The target is a bacterial carrier domain-containing protein.

Target sequence: MQDEKQDLELFDKLVGHIGEFVERDVSHLTPRSHLNNSIEGMSSLKMIELLLYLEDCFGVDFEESAMDKLETMQDLEDYIRQTQDAARQQA

Starting nanobody, numbered sequentially: EVQLVESGGGLVQPGGSLTLSCAASGFTFSDSAMAWYRQAPGKKRELVAGIGDGGETLYMDSVKGRFTISRDNAKNSVYLQMNSLRAEDTAVYYCARFLRDSEPGALLFHWGQGTLVTVSS

Predicted structure:
Amino acid sequence: MQDEKQDLELFDKLVGHIGEFVERDVSHLTPRSHLNNSIEGMSSLKMIELLLYLEDCFGVDFEESAMDKLETMQDLEDYIRQTQDAARQQA
Amino acid sequence: EVQLVESGGGLVQPGGSLTLSCAASGFTFSDSAMAWYRQAPGKKRELVAGIGDGGETLYMDSVKGRFTISRDNAKNSVYLQMNSLRAEDTAVYYCARFLRDSEPGALLFHWGQGTLVTVSS
Repeated sequence: MQDEKQDLELFDKLVGHIGEFVERDVSHLTPRSHLNNSIEGMSSLKMIELLLYLEDCFGVDFEESAMDKLETMQDLEDYIRQTQDAARQQA
Repeated sequence: EVQLVESGGGLVQPGGSLTLSCAASGFTFSDSAMAWYRQAPGKKRELVAGIGDGGETLYMDSVKGRFTISRDNAKNSVYLQMNSLRAEDTAVYYCARFLRDSEPGALLFHWGQGTLVTVSS
């Protein structure tokens, strides 16, 4: 129950930060949205900048080995949650 | 198989210059964005500079005005010209490839093995 609520809150925060970064309305994004074509005007270089921005927002590191496994918004959210959960368990 | 092979690292004095090269193979080089990352001892790997397939560039503030990224699509190579080097530039430098595929799929992200740059008097 609490983890499901945190998942919903995390997704909403993720979408919010993406909207802040691109300075556009991105409320159309769903967990199934693909990262590579769901945000209009995103170049490959701009996508890397977005990921760096999200690192700062959530206090996580996107390890190089994980980045080529991120296809959808759900994949991105899952990675962020898993990284945050690991930090809490070690603390 | 994607291969990224960095070269040009070495020992240099503060204020000196080095040019790093990255030879790429195993993918369509001209369609990919390329970048240089670095990792200093005890620190996380950080972006230094990037260059898009259209030639657009990005530099982190710490290197703006001192480093220049460039690419030569005919030679499948990307370069980093480093001028006015400082001790804090000491790191292993990694060439990276990334492509945001136009088809649904993952971001494609690959790294080289790195080349060491040491800036010491």

All structures, and all verdicts on whether binding improves, weakens or holds, are computed rather than measured.

## Round 1: S102F/P104I

Q: In the binder's CDR3, S102 has no steady contact and P104 rests on target H34. What does S102F/P104I do to the starting design, our baseline?

A: The predicted effect is neutral, so the baseline stays. F102 gains target N36 and N37, but I104 only grazes target E71 and contacts disappear elsewhere, perhaps cancelling the gain.

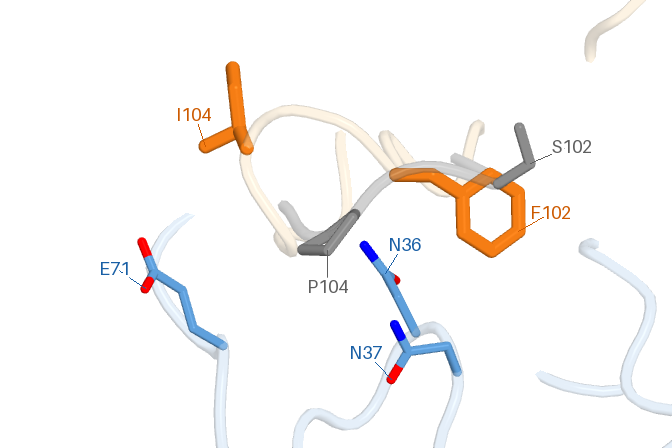
S102F/P104I, with the old binder overlaid on the new pose, shows old side chains in gray, new ones in orange and target N36, N37 and E71 in blue. The close-ups each come from a single predicted structure, whose polar contacts are dashed; a bond that most other predictions lack is treated as absent in the text.

## Round 2: L107D/F109L

Q: CDR3's L107 contacts target M47, while F109 meets target E64 and M67. How does L107D/F109L fare?

A: The predicted effect is negative. No reliable complex emerges, though placing a charge beside methionine is a plausible cost.

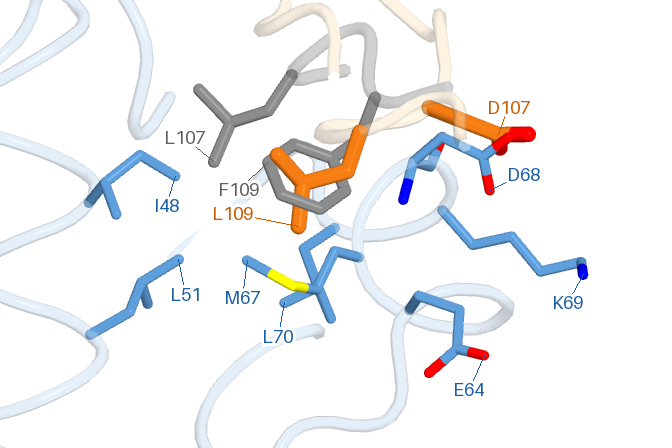
L107D/F109L is overlaid on the earlier pose near target E64, M67 and L70.

## Round 3: I51E/F109P

Q: CDR2's I51 grazes target L45. What happens with I51E/F109P, which also removes the ring beside target M67?

A: The prediction is negative, with the binding mode unresolved. Proline may distort CDR3, or glutamate may disturb the nanobody's core.

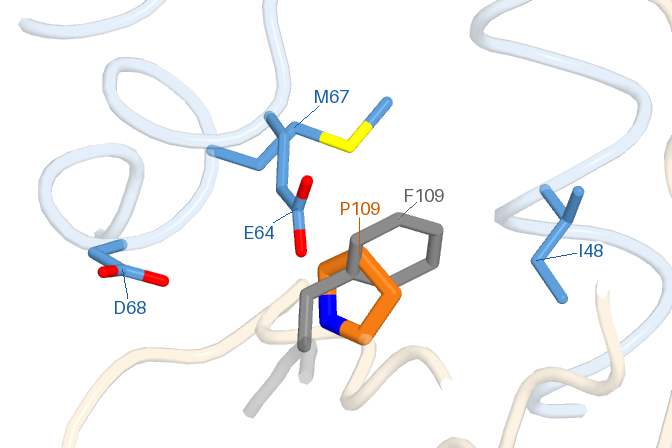
F109P appears with target I48, E64, M67 and D68.

## Round 4: P104T

Q: What if P104T alone replaces the CDR3 proline lying against target H34?

A: This has a negative predicted effect. Without a dependable structure, contacts cannot explain why.

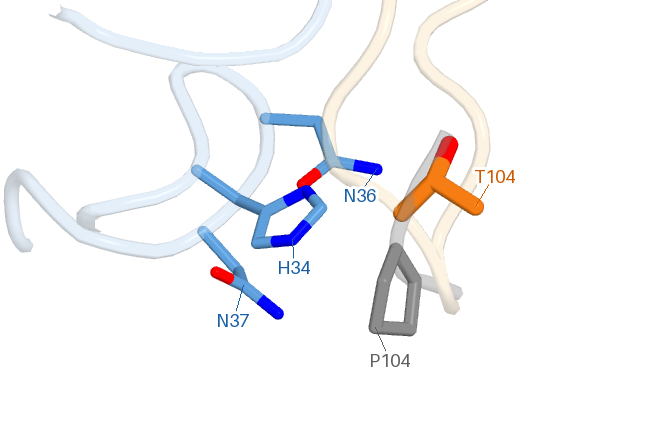
P104T is superimposed on the earlier pose beside target H34, N36 and N37.

## Round 5: E56L/R100E

Q: CDR2's E56 contacts target L45. CDR3's R100 hydrogen-bonds to the target backbone at L35, N36 and M42 and lies against S44 and M47. What follows from E56L/R100E?

A: The predicted effect is strongly negative, and the binder cannot be placed reliably. Glutamate lacks arginine's reach and hydrogen-bond donors, a likely cost, although E56L may contribute.

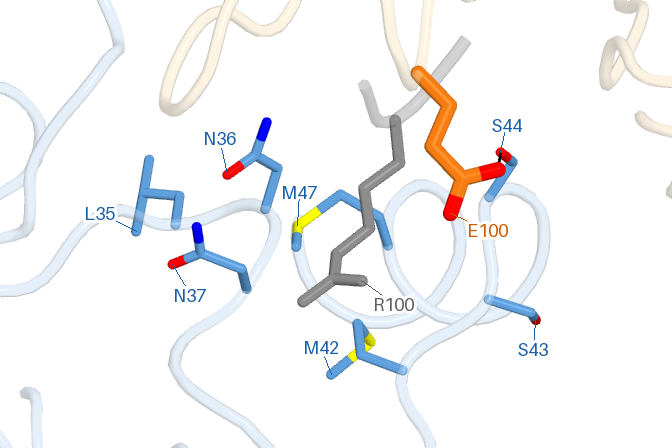
R100E is shown among target L35, N36, M42, S44 and M47.

## Round 6: P104D

Q: Back at the binder proline beside target H34, what does P104D do?

A: It is neutral in the prediction and is not kept. D104 makes a backbone hydrogen bond to target H34 and a salt bridge to K69. Binder K44 loses its bridge to target D61, possibly offsetting these.

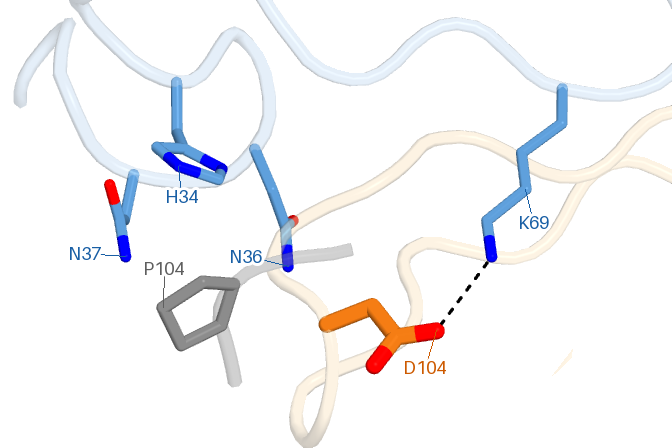
P104D appears beside target H34, N36, N37 and K69.

## Round 7: F98S/A106D

Q: In CDR3, F98 leans on target S44 and I48, and A106 on target D68 and K69. What about F98S/A106D?

A: The computed effect is negative, with no trustworthy pose. Serine may give up hydrophobic contact, and aspartate may repel target D68.

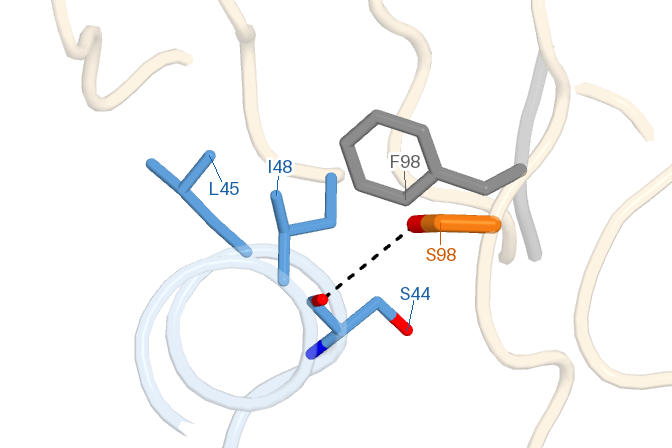
F98S is drawn with target S44, L45 and I48.

## Round 8: A33H

Q: CDR1's A33 just brushes target S44. How does A33H compare?

A: Its predicted effect is negative. The geometry is uncertain, but histidine may be too bulky here.

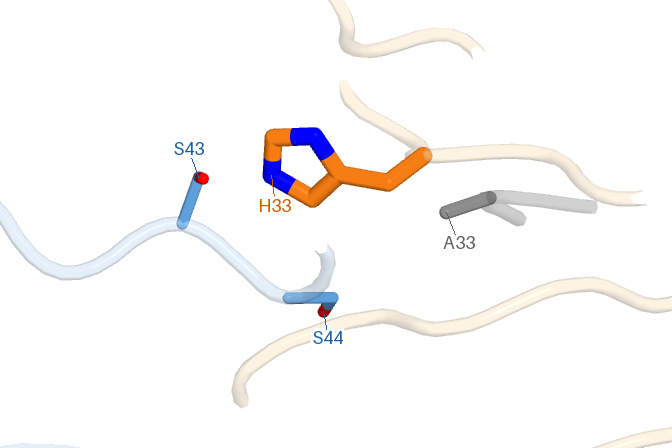
A33H appears near target S43 and S44.

## Round 9: G50L/T57R

Q: CDR2's G50 and T57 both skim target L45. What comes of G50L/T57R?

A: The pair is predicted to have a negative effect. No clear complex forms in the model; either larger side chain could crowd the site.

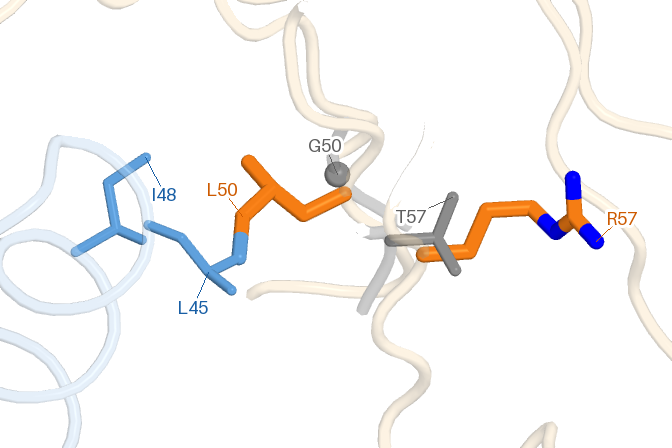
G50L/T57R is shown with target L45 and I48.

## Round 10: F98T/G105N

Q: Binder F98 contacts target S44 and I48, while CDR3's G105 lightly touches target H34, N36 and E71. What does F98T/G105N bring?

A: A negative predicted effect, with placement unsettled. Threonine may be too polar, or the loop may need glycine's flexibility.

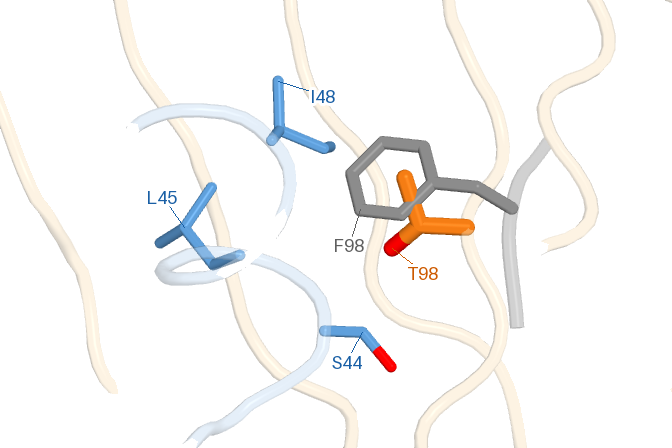
F98T appears alongside target S44, L45 and I48.

## Round 11: L99H/R100F

Q: CDR3's L99 grazes target S44, and R100 hydrogen-bonds to the target's loop backbone. What happens with L99H/R100F?

A: The predicted effect is positive, and this becomes the baseline. H99 remains peripheral, while F100 nestles against target L35, N36, M42, S43, S44 and M47. Binder F98 gains a backbone hydrogen bond to target S44. A ring seems to suit this partly hydrophobic patch, though neither substitution is tested alone.

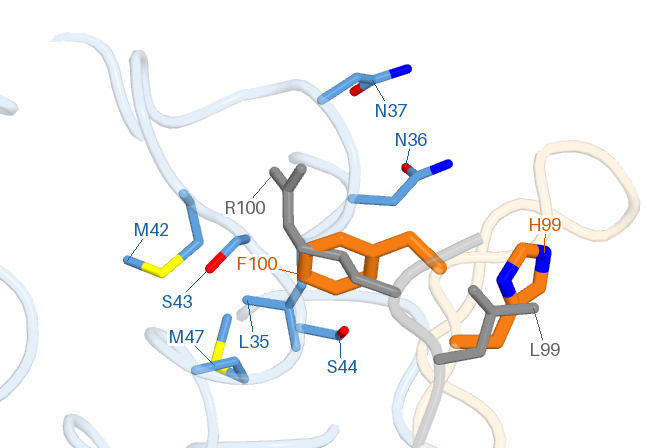
L99H/R100F is drawn among target L35, N36, M42, S44 and M47.

## Round 12: G50Y/S102T

Q: Binder G50 and S102 make only glancing contact with target L45 and N36, respectively. How does G50Y/S102T fare?

A: The prediction is negative and offers no reliable pose. Together with round 9, it hints that binder position 50 has little room.

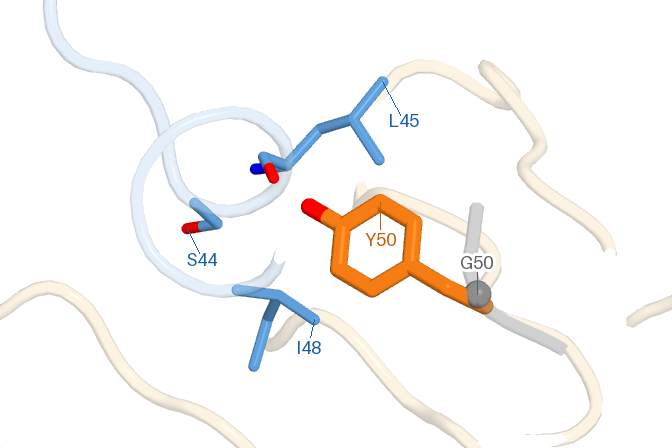
G50Y appears with target S44, L45 and I48.

## Round 13: L108V

Q: CDR3's L108 rests against target K69. What does L108V do?

A: It has a positive predicted effect and joins the baseline. V108 merely brushes target D68, but binder F98 gains target S44 and L45, and binder P104 reaches target E71. Although other contacts go, the shorter side chain may let the loop settle better.

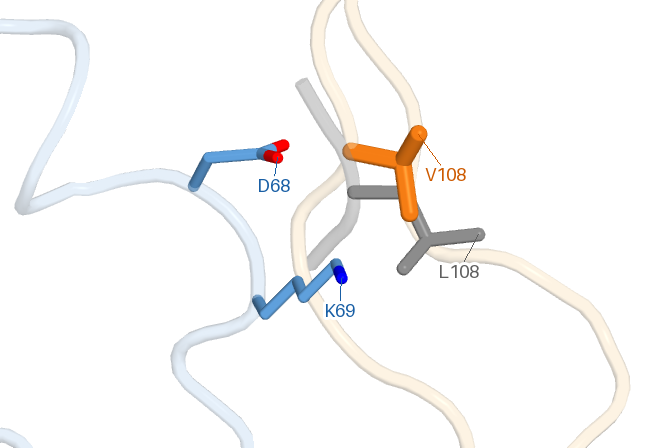
L108V is shown beside target D68 and K69.

## Round 14: L107W

Q: Binder L107 now shares backbone hydrogen bonds with target K69 and L70. What follows from L107W?

A: The predicted effect is negative. W107 contacts target S43, S44 and M47 and keeps the L70 bond, but loses the one to K69. Binder F100 loses target L35 and S43, suggesting that the rings compete for space.

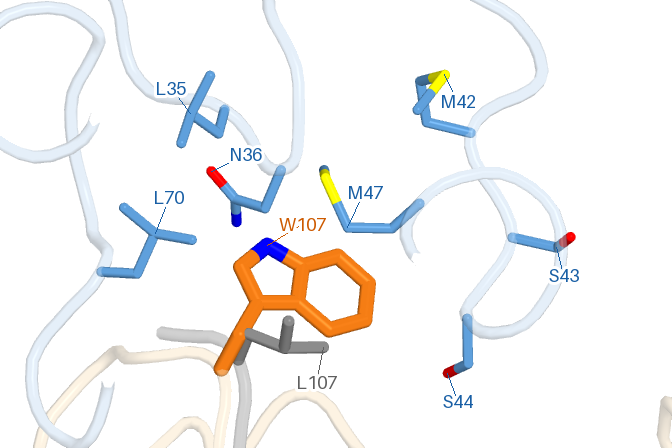
L107W appears among target S43, S44, M47 and L70.

## Round 15: L58Y/P104Y

Q: CDR2's L58 lies against target L45 and E49, and binder P104 against target E71. What about L58Y/P104Y?

A: Here the computed effect is negative. Y58 keeps target E49 but loses L45, and Y104 only skims target H34 and E71. The rings apparently fit less closely than the smaller residues.

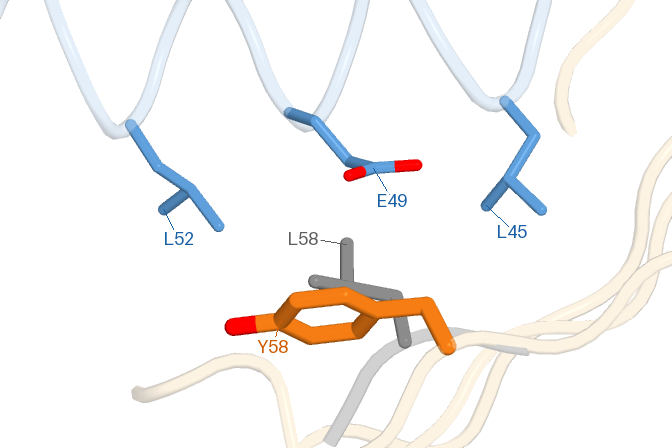
L58Y is drawn with target L45, E49 and L52.

## Round 16: I51Y/F100L

Q: Binder I51 brushes target L45, while F100 contacts target L35, N36, S43, S44 and M47. How does I51Y/F100L compare?

A: The predicted effect is strongly negative. Y51 stays marginal, L100 misses target L35 and S43, and binder F98 loses its backbone bond to target S44. Leucine may underfill the patch, though tyrosine could also strain the fold.

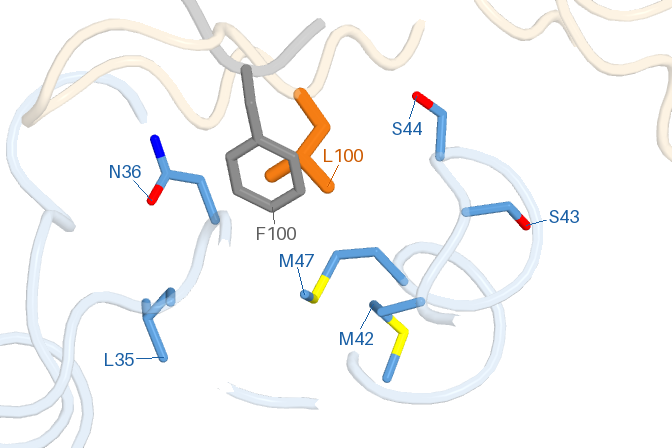
F100L appears amid target L35, N36, S43, S44 and M47.

## Round 17: F98V/P104T

Q: Binder F98 touches target S44, L45 and I48, and binder P104 meets target E71. What does F98V/P104T do?

A: A strongly positive predicted effect makes this the baseline. V98 retains target I48 and the backbone bond to S44, while T104 retains target E71. Binder A106 gains target D68, and binder L107 gains target S44 and M47. Compact valine may let CDR3 sit closer. P104T alone was negative on an earlier baseline, but its share here is unknown.

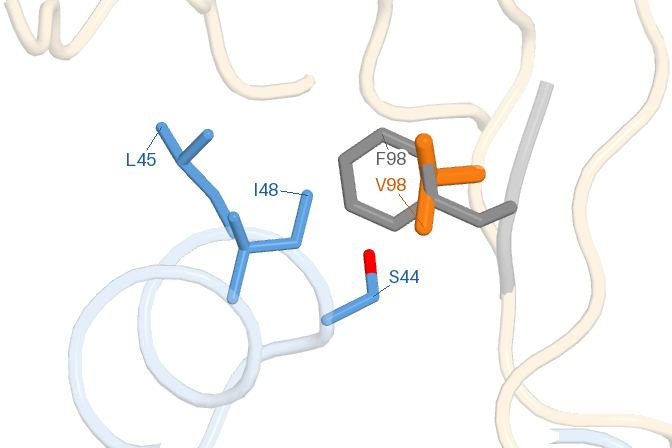
F98V is shown with target S44, L45 and I48.

## Round 18: T104S

Q: Binder T104 contacts target E71. What happens when T104S removes its methyl group?

A: The predicted effect is neutral, and the baseline stands. S104 still meets target E71, so the methyl seems dispensable.

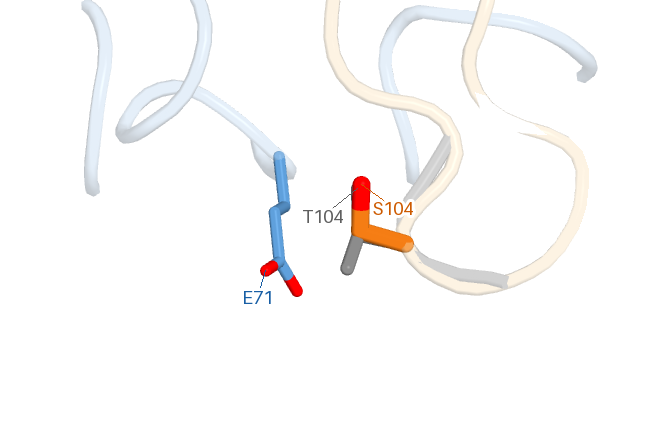
T104S appears next to target E71.

## What the target wants

The best-ranked design comes from round 17 and carries F98V/L99H/R100F/P104T/L108V, with a strongly positive predicted effect relative to the start.

Its sequence: EVQLVESGGGLVQPGGSLTLSCAASGFTFSDSAMAWYRQAPGKKRELVAGIGDGGETLYMDSVKGRFTISRDNAKNSVYLQMNSLRAEDTAVYYCARVHFDSETGALVFHWGQGTLVTVSS

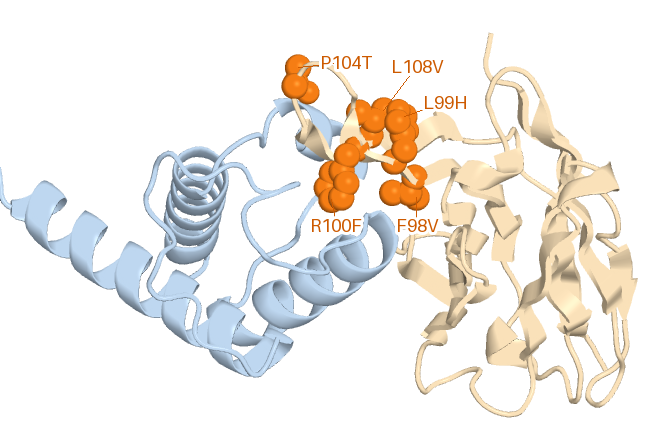
The whole final complex shows the target in pale blue, the binder in pale orange and the substituted side chains as orange spheres.

The predictions favor an interface led by a hydrophobic CDR3. They prefer phenylalanine at binder position 100, against target N36, M42, S43, S44 and M47, and a compact nonpolar residue at binder position 98, touching target I48 with a backbone bond to S44. Leucine suits binder position 107 beside target M47, and phenylalanine suits 109 beside target I48, E64 and M67. Valine is preferred to leucine at 108, while threonine or serine serves at 104 in the final loop.

Outside CDR3, binder L58 covers target L45 and E49. The framework adds L47 and M60 against target L52, Y37 and W111 against target E64, and a salt bridge from K44 to target D61.

The predictions disfavor histidine at binder position 33 and tryptophan at 107. Less certainly, because the substitutions come in pairs, they argue against acidic residues at 100, 106 or 107, small polar residues at 98, bulk at 50 or 58, and removing the rings at 100 or 109.